Designing a minibinder for an RlpA family protein

The target is a septal ring lytic transglycosylase RlpA family protein from unclassified Caudoviricetes.

Target sequence, possibly a single domain: MKKLLTAVMLNIGVLFIAQQTFTATFYSDYYEGRKAANGSIFRQSGLTAASNVYKLGTKVKVTNATTGKSVTVKITDRLAKRFSHKIDLSKTAFRQIASLEKGYQKVIVEVVES

Starting binder sequence: QDPELKPLTDKEKKKIIAEFFRGLSMSPNEEEPAKKYKGEIKKEIEKFLKENPNVTKKEFIEFLKKLHDKYFN

Modelled complex:
Amino acid sequence: MKKLLTAVMLNIGVLFIAQQTFTATFYSDYYEGRKAANGSIFRQSGLTAASNVYKLGTKVKVTNATTGKSVTVKITDRLAKRFSHKIDLSKTAFRQIASLEKGYQKVIVEVVES
Amino acid sequence: QDPELKPLTDKEKKKIIAEFFRGLSMSPNEEEPAKKYKGEIKKEIEKFLKENPNVTKKEFIEFLKKLHDKYFN
Repeated sequence: MKKLLTAVMLNIGVLFIAQQTFTATFYSDYYEGRKAANGSIFRQSGLTAASNVYKLGTKVKVTNATTGKSVTVKITDRLAKRFSHKIDLSKTAFRQIASLEKGYQKVIVEVVES
Repeated sequence: QDPELKPLTDKEKKKIIAEFFRGLSMSPNEEEPAKKYKGEIKKEIEKFLKENPNVTKKEFIEFLKKLHDKYFN
């Protein structure tokens, strides 16, 4: 009984994670010092991101789908409305999971705080 | 030794420009004006780089911020 409940909970978590595949990009340097949607000031040195999927203030774990490297960031900002599966990271956050030189990275995003 | 005080290479200039336009395309309320003014914005960037061949990263980012304010403020 316990093992079946654990397996169901893990399967739900896996399905939720699979449904949250995103393309990660990063902020251009000209955004440094601009106000984000949550009212905070954007800094490339922060661990923050823009997304249209999560409430502002949500913390998410962003995992490189190829390497498994991850970073946890706070959602502070929004993207243009047409982007439903894109997450725009600070350069500091993006560098923890991928090279800036590629410009884009396929990632898995999961909520880590409620 | 501050890399922001060294003149940018042509490769670095192209990378900064590409990142600038990518950012505009993803930002709320900036995507449609960016499409409309793309040619004008490109011309202003080209003029600035011609007039400032030894531009540093710091100077180029400050220019891009002012350019952004001109078209999107």

All structures and binding outcomes here are computed predictions, not experimental measurements.

Would a mutant with Glu19 to Val, Phe20 to Asn, Leu24 to Ala and Glu31 to Lys be a stronger or a weaker binding candidate in the prediction? In the starting binder, Glu19 and Glu31 form salt bridges with target Lys91 and Arg82, while Phe20 rests on target Tyr30 and Leu24 grazes it. Far weaker, the prediction says, so the starting design stays. No reliable bound arrangement emerges, perhaps because charge pairing and aromatic packing are removed together.

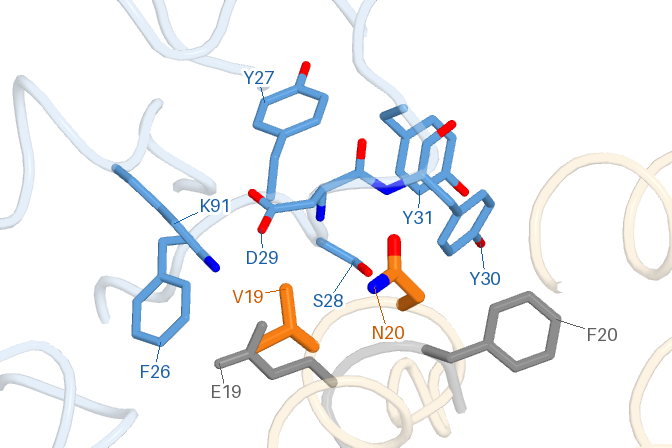
Glu19 to Val and Phe20 to Asn are overlaid on the earlier pose, with old side chains gray, new ones orange, and target residues including Phe26, Tyr30 and Lys91 blue. The close-ups each come from a single predicted structure, whose polar contacts are dashed; a bond that most other predictions lack is treated as absent in the text.

Is Ser27 to Arg expected to be affinity-enhancing, affinity-reducing or affinity-neutral? This loop serine hydrogen-bonds to target Tyr31. The edit is predicted to enhance affinity and is kept. Arginine lies against target Tyr27 and Tyr31 and forms a salt bridge with target Asp88. Its long stem and charged tip probably suit this mixture of rings and acid.

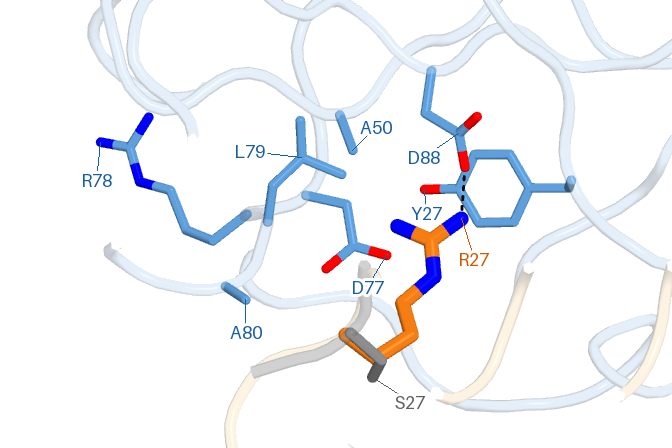
Ser27 to Arg is shown with target Tyr27, Leu79 and Asp88.

Is a mutant with Lys6 to Arg, Pro28 to Thr and Glu40 to Lys predicted to hold the target more tightly? Of these, only loop residue Pro28 makes steady contact, against target Arg78, Leu79 and Ala80. In the model, yes, and all three edits carry forward. The binder gains hydrogen bonds from its Thr28 backbone to target Arg82 and from its Asn29 to the backbone of target Lys81. Removing proline may let the loop settle, though that edit is not tested alone.

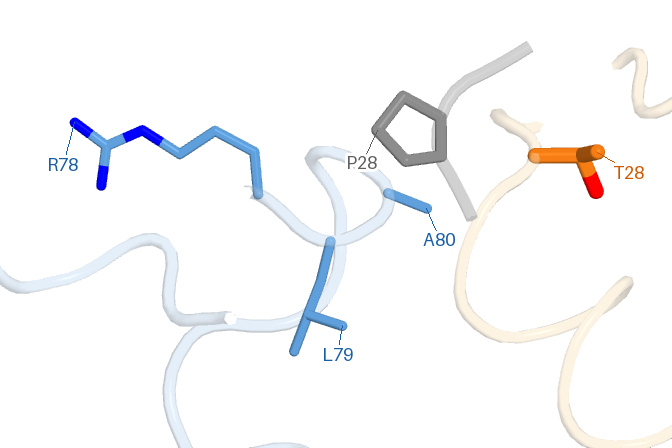
Pro28 to Thr is shown with target Arg78, Leu79 and Ala80.

Would Ser25 to Pro, Arg27 to Ser, Thr28 to Pro and Glu30 to Gly make a stronger or a weaker candidate? Binder Ser25 and Thr28 bond through their backbones to target Arg82, which Glu30 just brushes, and Arg27 pairs with target Asp88. The mutant is predicted to be far weaker than the best design so far, with no dependable placement. The prolines may distort the backbone while the arginine's anchoring is lost.

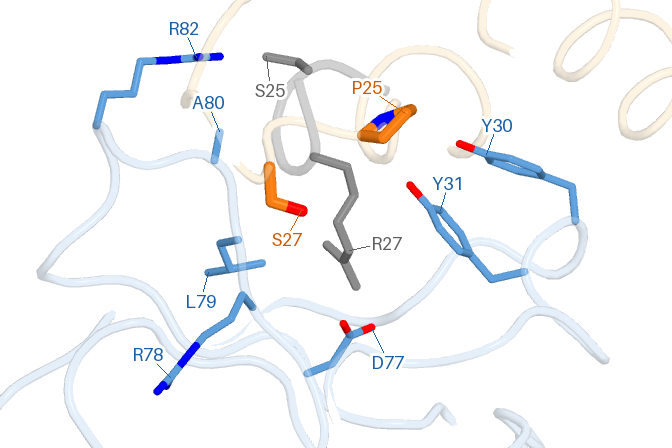
Arg27 to Ser and Ser25 to Pro are overlaid on the earlier pose near target Tyr31 and Arg82.

How would you categorise the effect of Thr28 to Arg on predicted affinity? The threonine's backbone bonds to target Arg82. The edit is computed to be affinity-reducing, so threonine stays. Arginine hydrogen-bonds to target Asn52 and the Leu79 backbone, but sits near the target's positive Arg78, and binder Arg27 and Asn29 lose hydrogen bonds. In this setting, those costs may outweigh the gains.

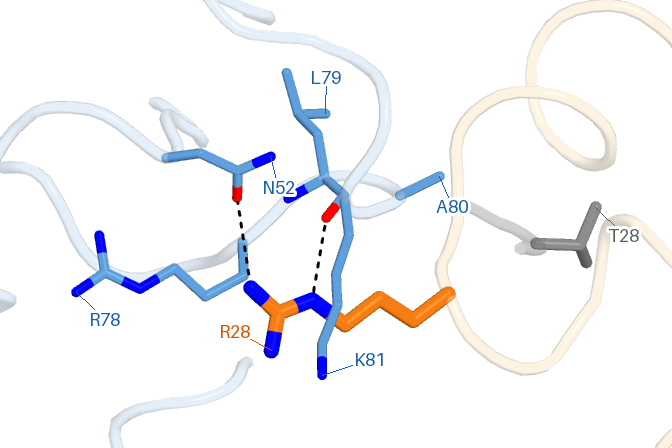
Thr28 to Arg is shown with target Asn52, Arg78 and Leu79.

Do Leu24 to Met, Arg27 to Met, Leu64 to Phe and Lys65 to Thr tighten the modelled grip? Both leucines skim target Tyr30, Arg27 pairs with target Asp88, and Lys65 contacts target Tyr30, Glu32 and Arg34. Seemingly not: the predicted grip loosens greatly, and no convincing complex forms. Losing the polar contacts of both long, basic side chains is a plausible cause.

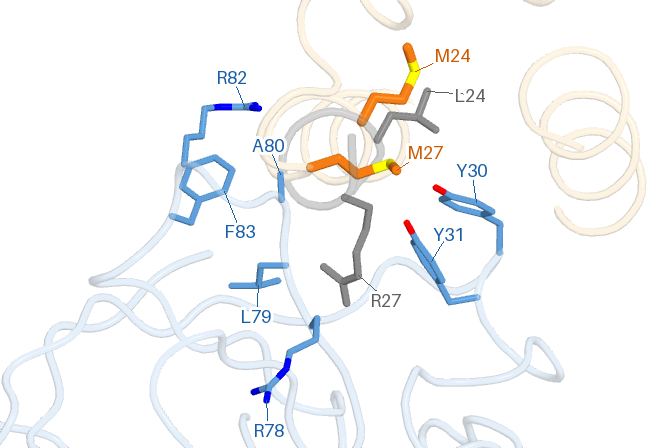
Arg27 to Met and Leu24 to Met are overlaid on the earlier pose near target Tyr30 and Tyr31.

Would a mutant with Phe20 to Met, Arg22 to Tyr, Arg27 to Phe and Glu30 to Asp be predicted to bind more strongly or more weakly? Phe20 leans on target Tyr30, Arg22 bonds to the backbone of target Phe26, Arg27 pairs with target Asp88, and Glu30 hardly reaches target Arg82. Much more weakly, by prediction. Its placement is too uncertain to assign blame, though both arginines' polar contacts may be missed.

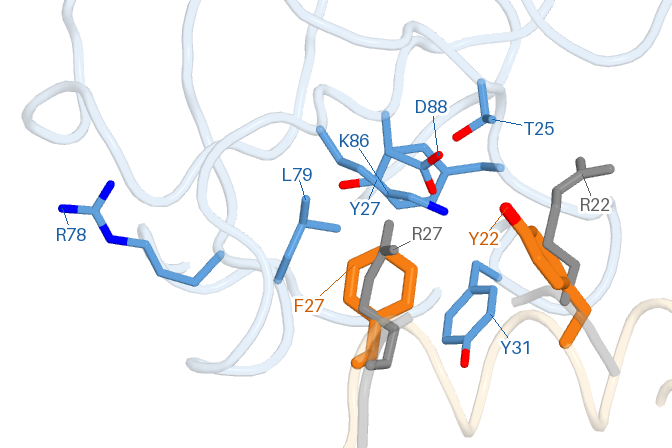
Arg27 to Phe and Arg22 to Tyr are shown with target Thr25, Tyr27 and Asp88.

Do Arg22 to Ser and Lys65 to Trp enhance computed affinity, reduce it or leave it alone? Arg22, in the first helix, holds target Phe26, while Lys65, in the third, contacts target Tyr30, Glu32 and Arg34. The edits sharply reduce predicted affinity and are dropped. Tryptophan spreads over much the same patch as lysine, but serine makes no lasting contact, and binder Glu19 also leaves target Phe26. The first helix may lose more than the third can repay.

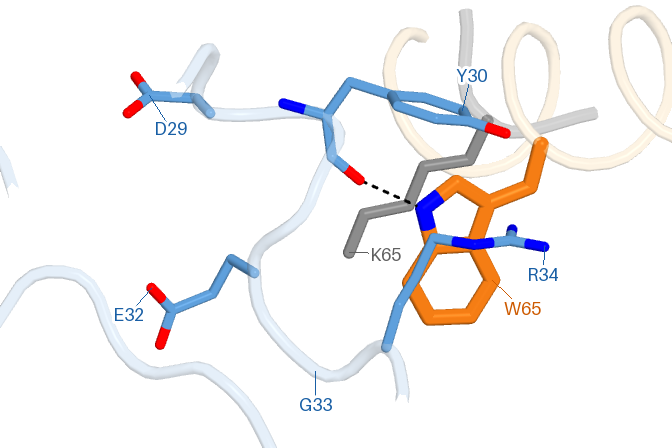
Lys65 to Trp is shown with target Tyr30, Glu32 and Arg34.

Is a mutant with Phe20 to His and Arg27 to Phe expected to hold on more tightly? Phe20 meets target Tyr30, and Arg27 bonds to target Tyr27 and Asp88. No, its modelled grip loosens. Both new rings occupy roughly the old sites, but phenylalanine cannot supply arginine's hydrogen bond or salt bridge, and the third helix loses bonds too. Filling this space is probably not enough, although histidine may share the blame.

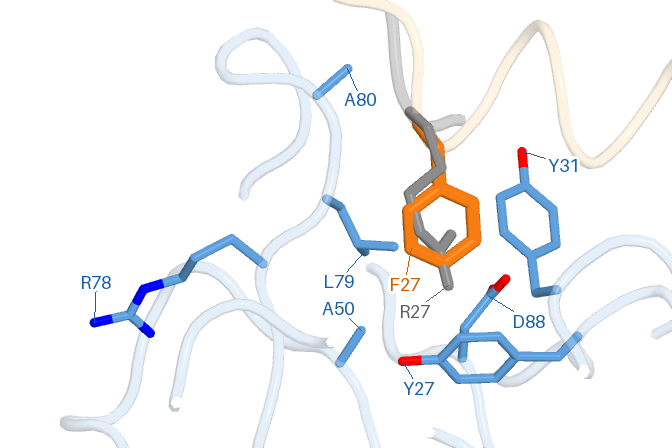
Arg27 to Phe is shown with target Tyr27, Tyr31 and Asp88.

Would Gly23 to Ser and His68 to Asp give a stronger or a weaker candidate? Gly23, in the first helix, scarcely meets target Tyr30 and Tyr31, while His68, in the third, rests on that Tyr30. Stronger, the prediction suggests, making this the best design so far. Serine hydrogen-bonds to the backbone of target Ser28, and aspartate keeps the tyrosine contact while pairing with target Arg34. Either new polar link could explain the gain.

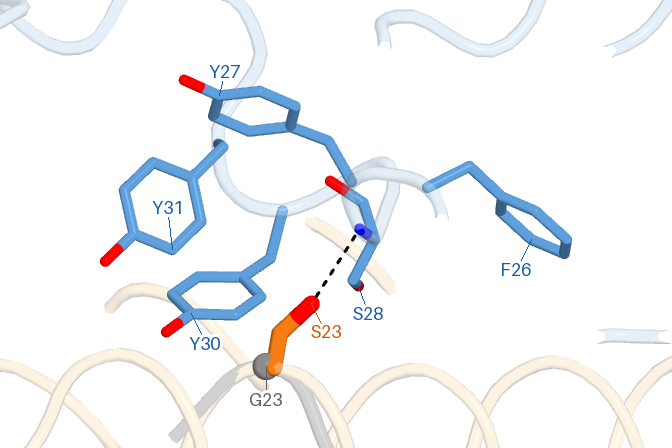
Gly23 to Ser is shown with target Ser28, Tyr30 and Tyr31.

Are Lys65 to Glu and Asp69 to Ala enhancing, reducing or neutral for modelled affinity? Lys65 touches target Tyr30, Glu32 and Arg34, and Asp69 forms a salt bridge with that arginine. The edits are predicted to be strongly affinity-reducing, leaving no trustworthy bound structure. Alanine cannot pair with a charge, and the new glutamate may be repelled by target Glu32.

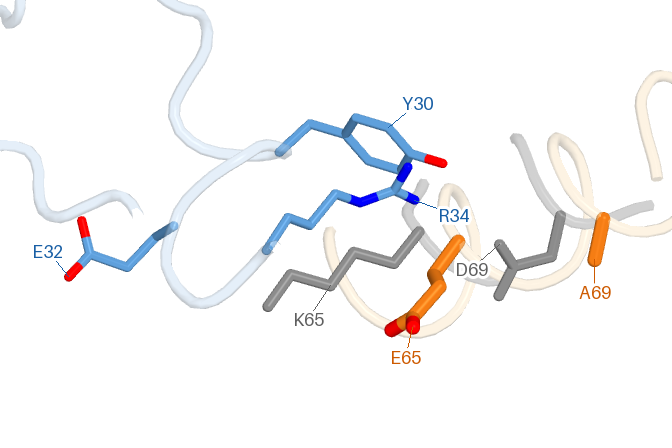
Lys65 to Glu and Asp69 to Ala are shown with target Tyr30, Glu32 and Arg34.

Is the predicted hold tighter with Met26 to Ile, Thr28 to Arg, Asp68 to His and Asp69 to Glu? Met26 nestles among target Thr25, Leu79, Phe83 and Lys86, the Thr28 backbone bonds to target Arg82, and both aspartates pair with target Arg34. Yes, as modelled, and all four edits are kept. Ile26 fills much the same site, Arg28 bonds to the backbone of target Leu79, and His68 bonds to target Tyr30. Glu69 has no steady partner, but binder Glu30 and Glu31 now pair with target Arg34 and Arg82. Since Arg28 alone was unfavorable, its companions may accommodate it or simply outweigh it.

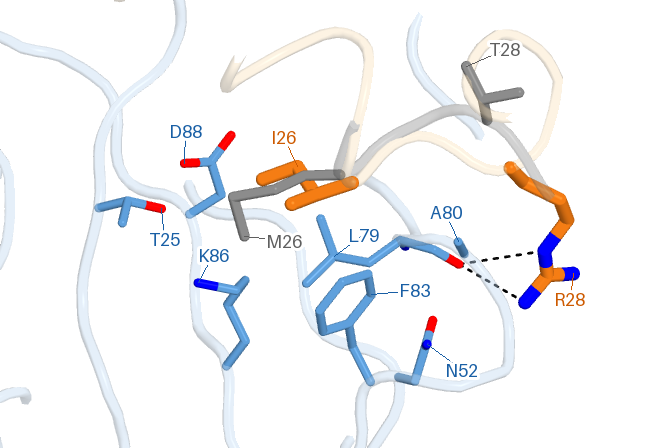
Met26 to Ile and Thr28 to Arg are shown with target Asn52, Leu79 and Phe83.

Would the Lys57 to Asn mutant be a stronger or a weaker candidate? This third-helix lysine forms a salt bridge with target Asp29. The mutant is expected to be weaker, so lysine stays. Asparagine makes no stable contact, probably because it lacks both the reach and the charge to engage that acid.

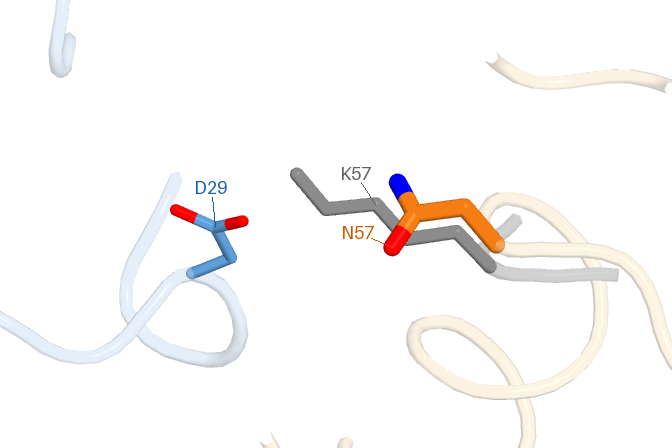
Lys57 to Asn is shown with target Asp29.

Which predicted affinity category fits Ser23 to Met with His68 to Gln? Ser23 bonds to the backbone of target Ser28 and sits against target Tyr31, while His68 bonds to target Tyr30. The pair is heavily affinity-reducing in the prediction, with no clear binding position. Methionine may be too bulky for a spot that accepts glycine and serine, though glutamine's part is unresolved.

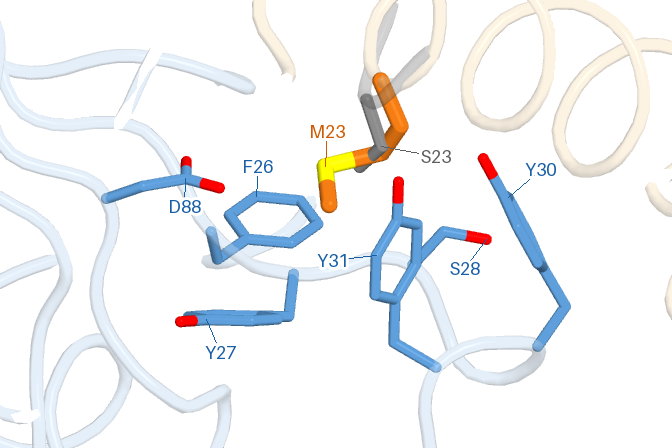
Ser23 to Met is shown with target Tyr27, Ser28 and Tyr31.

Is the Glu19 to Phe mutant expected to grip more firmly? The glutamate lies against target Phe26 and pairs with target Lys91. Seemingly not: the computed grip is far looser. The ring touches target Phe26 and Ser28, but the salt bridge is gone, and binder Arg22, Ser23 and Ile26 each lose a contact. The charge pair may help position the whole first helix.

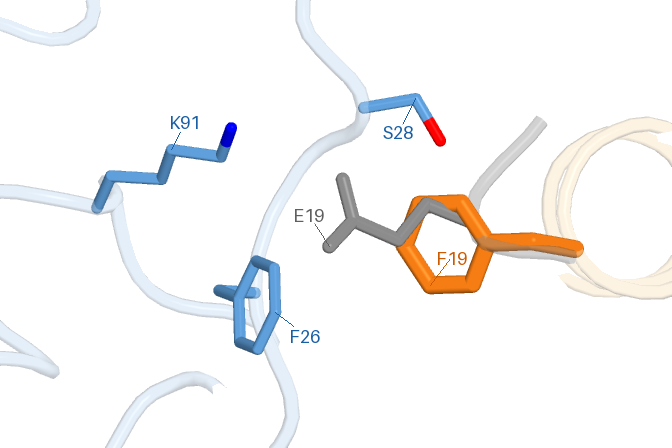
Glu19 to Phe is shown with target Phe26, Ser28 and Lys91.

Would Glu19 to Arg, Glu30 to Ser and Glu31 to Pro strengthen or weaken the candidate? These glutamates pair with target Lys91, Arg34 and Arg82, respectively. Predicted binding is far weaker, and the mutant finds no reliable fit. The target's positive residues likely need their acidic partners, and proline may also disturb the second helix.

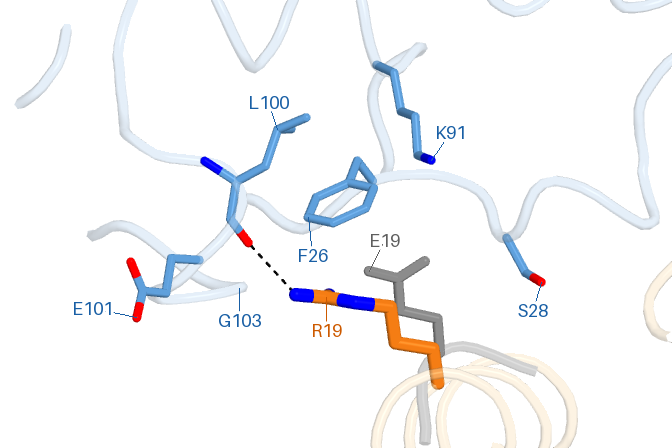
Glu19 to Arg is shown with target Phe26, Lys91 and Glu101.

How would you class the computed affinity effect of Arg22 to Phe, Leu24 to Met, Arg28 to Phe and Glu31 to Tyr? Arg22 bonds to the target backbone at Phe26 and Gly103, and Arg28 does so at Leu79. Leu24 touches target Tyr30, and Glu31 pairs with target Arg82. The set is modelled as greatly affinity-reducing and is discarded. Phe22 meets target Thr25, Met24 stays on the tyrosine, and the Phe28 backbone bonds to target Arg82, but Tyr31 of the binder finds no steady partner. Rings seem poor substitutes for these charged side chains.

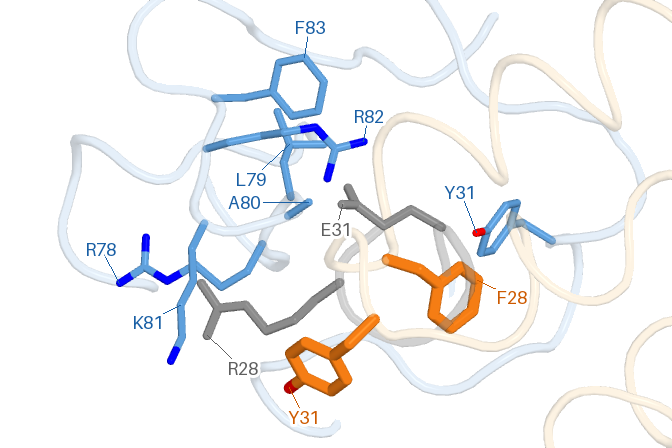
Arg28 to Phe and Glu31 to Tyr are shown with target Arg78, Leu79 and Arg82.

Is a mutant with Glu30 to Asp and His68 to Val expected to hold the target more tightly? Glu30 pairs with target Arg34, and His68 both touches and hydrogen-bonds to target Tyr30. Yes, by prediction, and both edits stay. Aspartate keeps the salt bridge and adds a hydrogen bond to target Tyr31, while valine still rests on target Tyr30. Binder Arg28 gains a bond to target Asn52, although Arg27 loses some contacts. The shorter acid may fit better, but its effect cannot be separated from valine's.

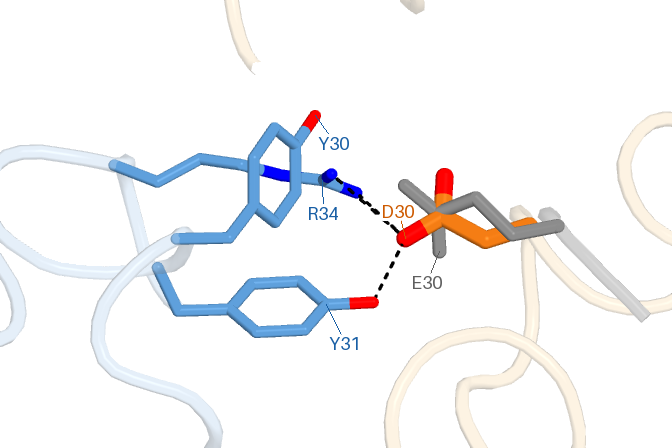
Glu30 to Asp is shown with target Tyr30, Tyr31 and Arg34.

This mutant is the best design overall, predicted to bind far better than the start: QDPELRPLTDKEKKKIIAEFFRSLSIRRNDEEPAKKYKGKIKKEIEKFLKENPNVTKKEFIEFLKKLVEKYFN

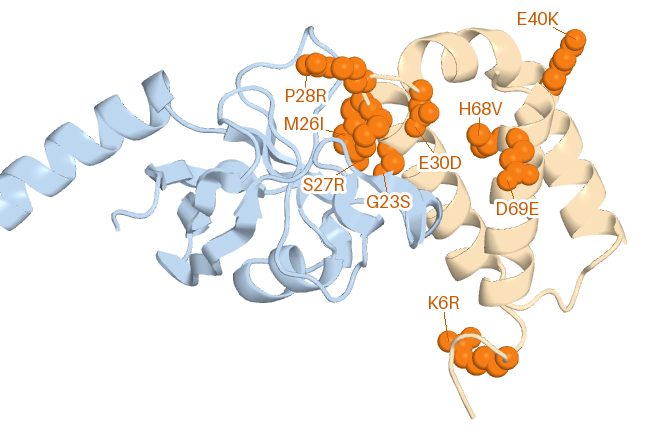
The final complex shows the target in pale blue, the binder in pale orange, and side chains that differ from the start as orange spheres.

The predictions favor a binder that answers the target's charges. That means acids at binder positions 19, 30 and 31 facing target Lys91, Arg34 and Arg82, lysine at 57 facing target Asp29, and arginine at 27 lying along target Tyr27 and Tyr31 to reach Asp88. Single edits support positions 19, 27 and 57 most directly.

The predictions also favor long, basic side chains at binder positions 22 and 65 that bond to the target backbone, a small hydrogen-bonding residue at 23, and a hydrophobic one at 26 against target Leu79 and Phe83. Binder Phe20, Ile61 and Val68 supply nonpolar surface around target Tyr30. The predictions discourage trading the charged anchors for aromatic rings or reversing their charges and, less certainly because the edits came in groups, adding bulk at 23 or proline in the contacting helices.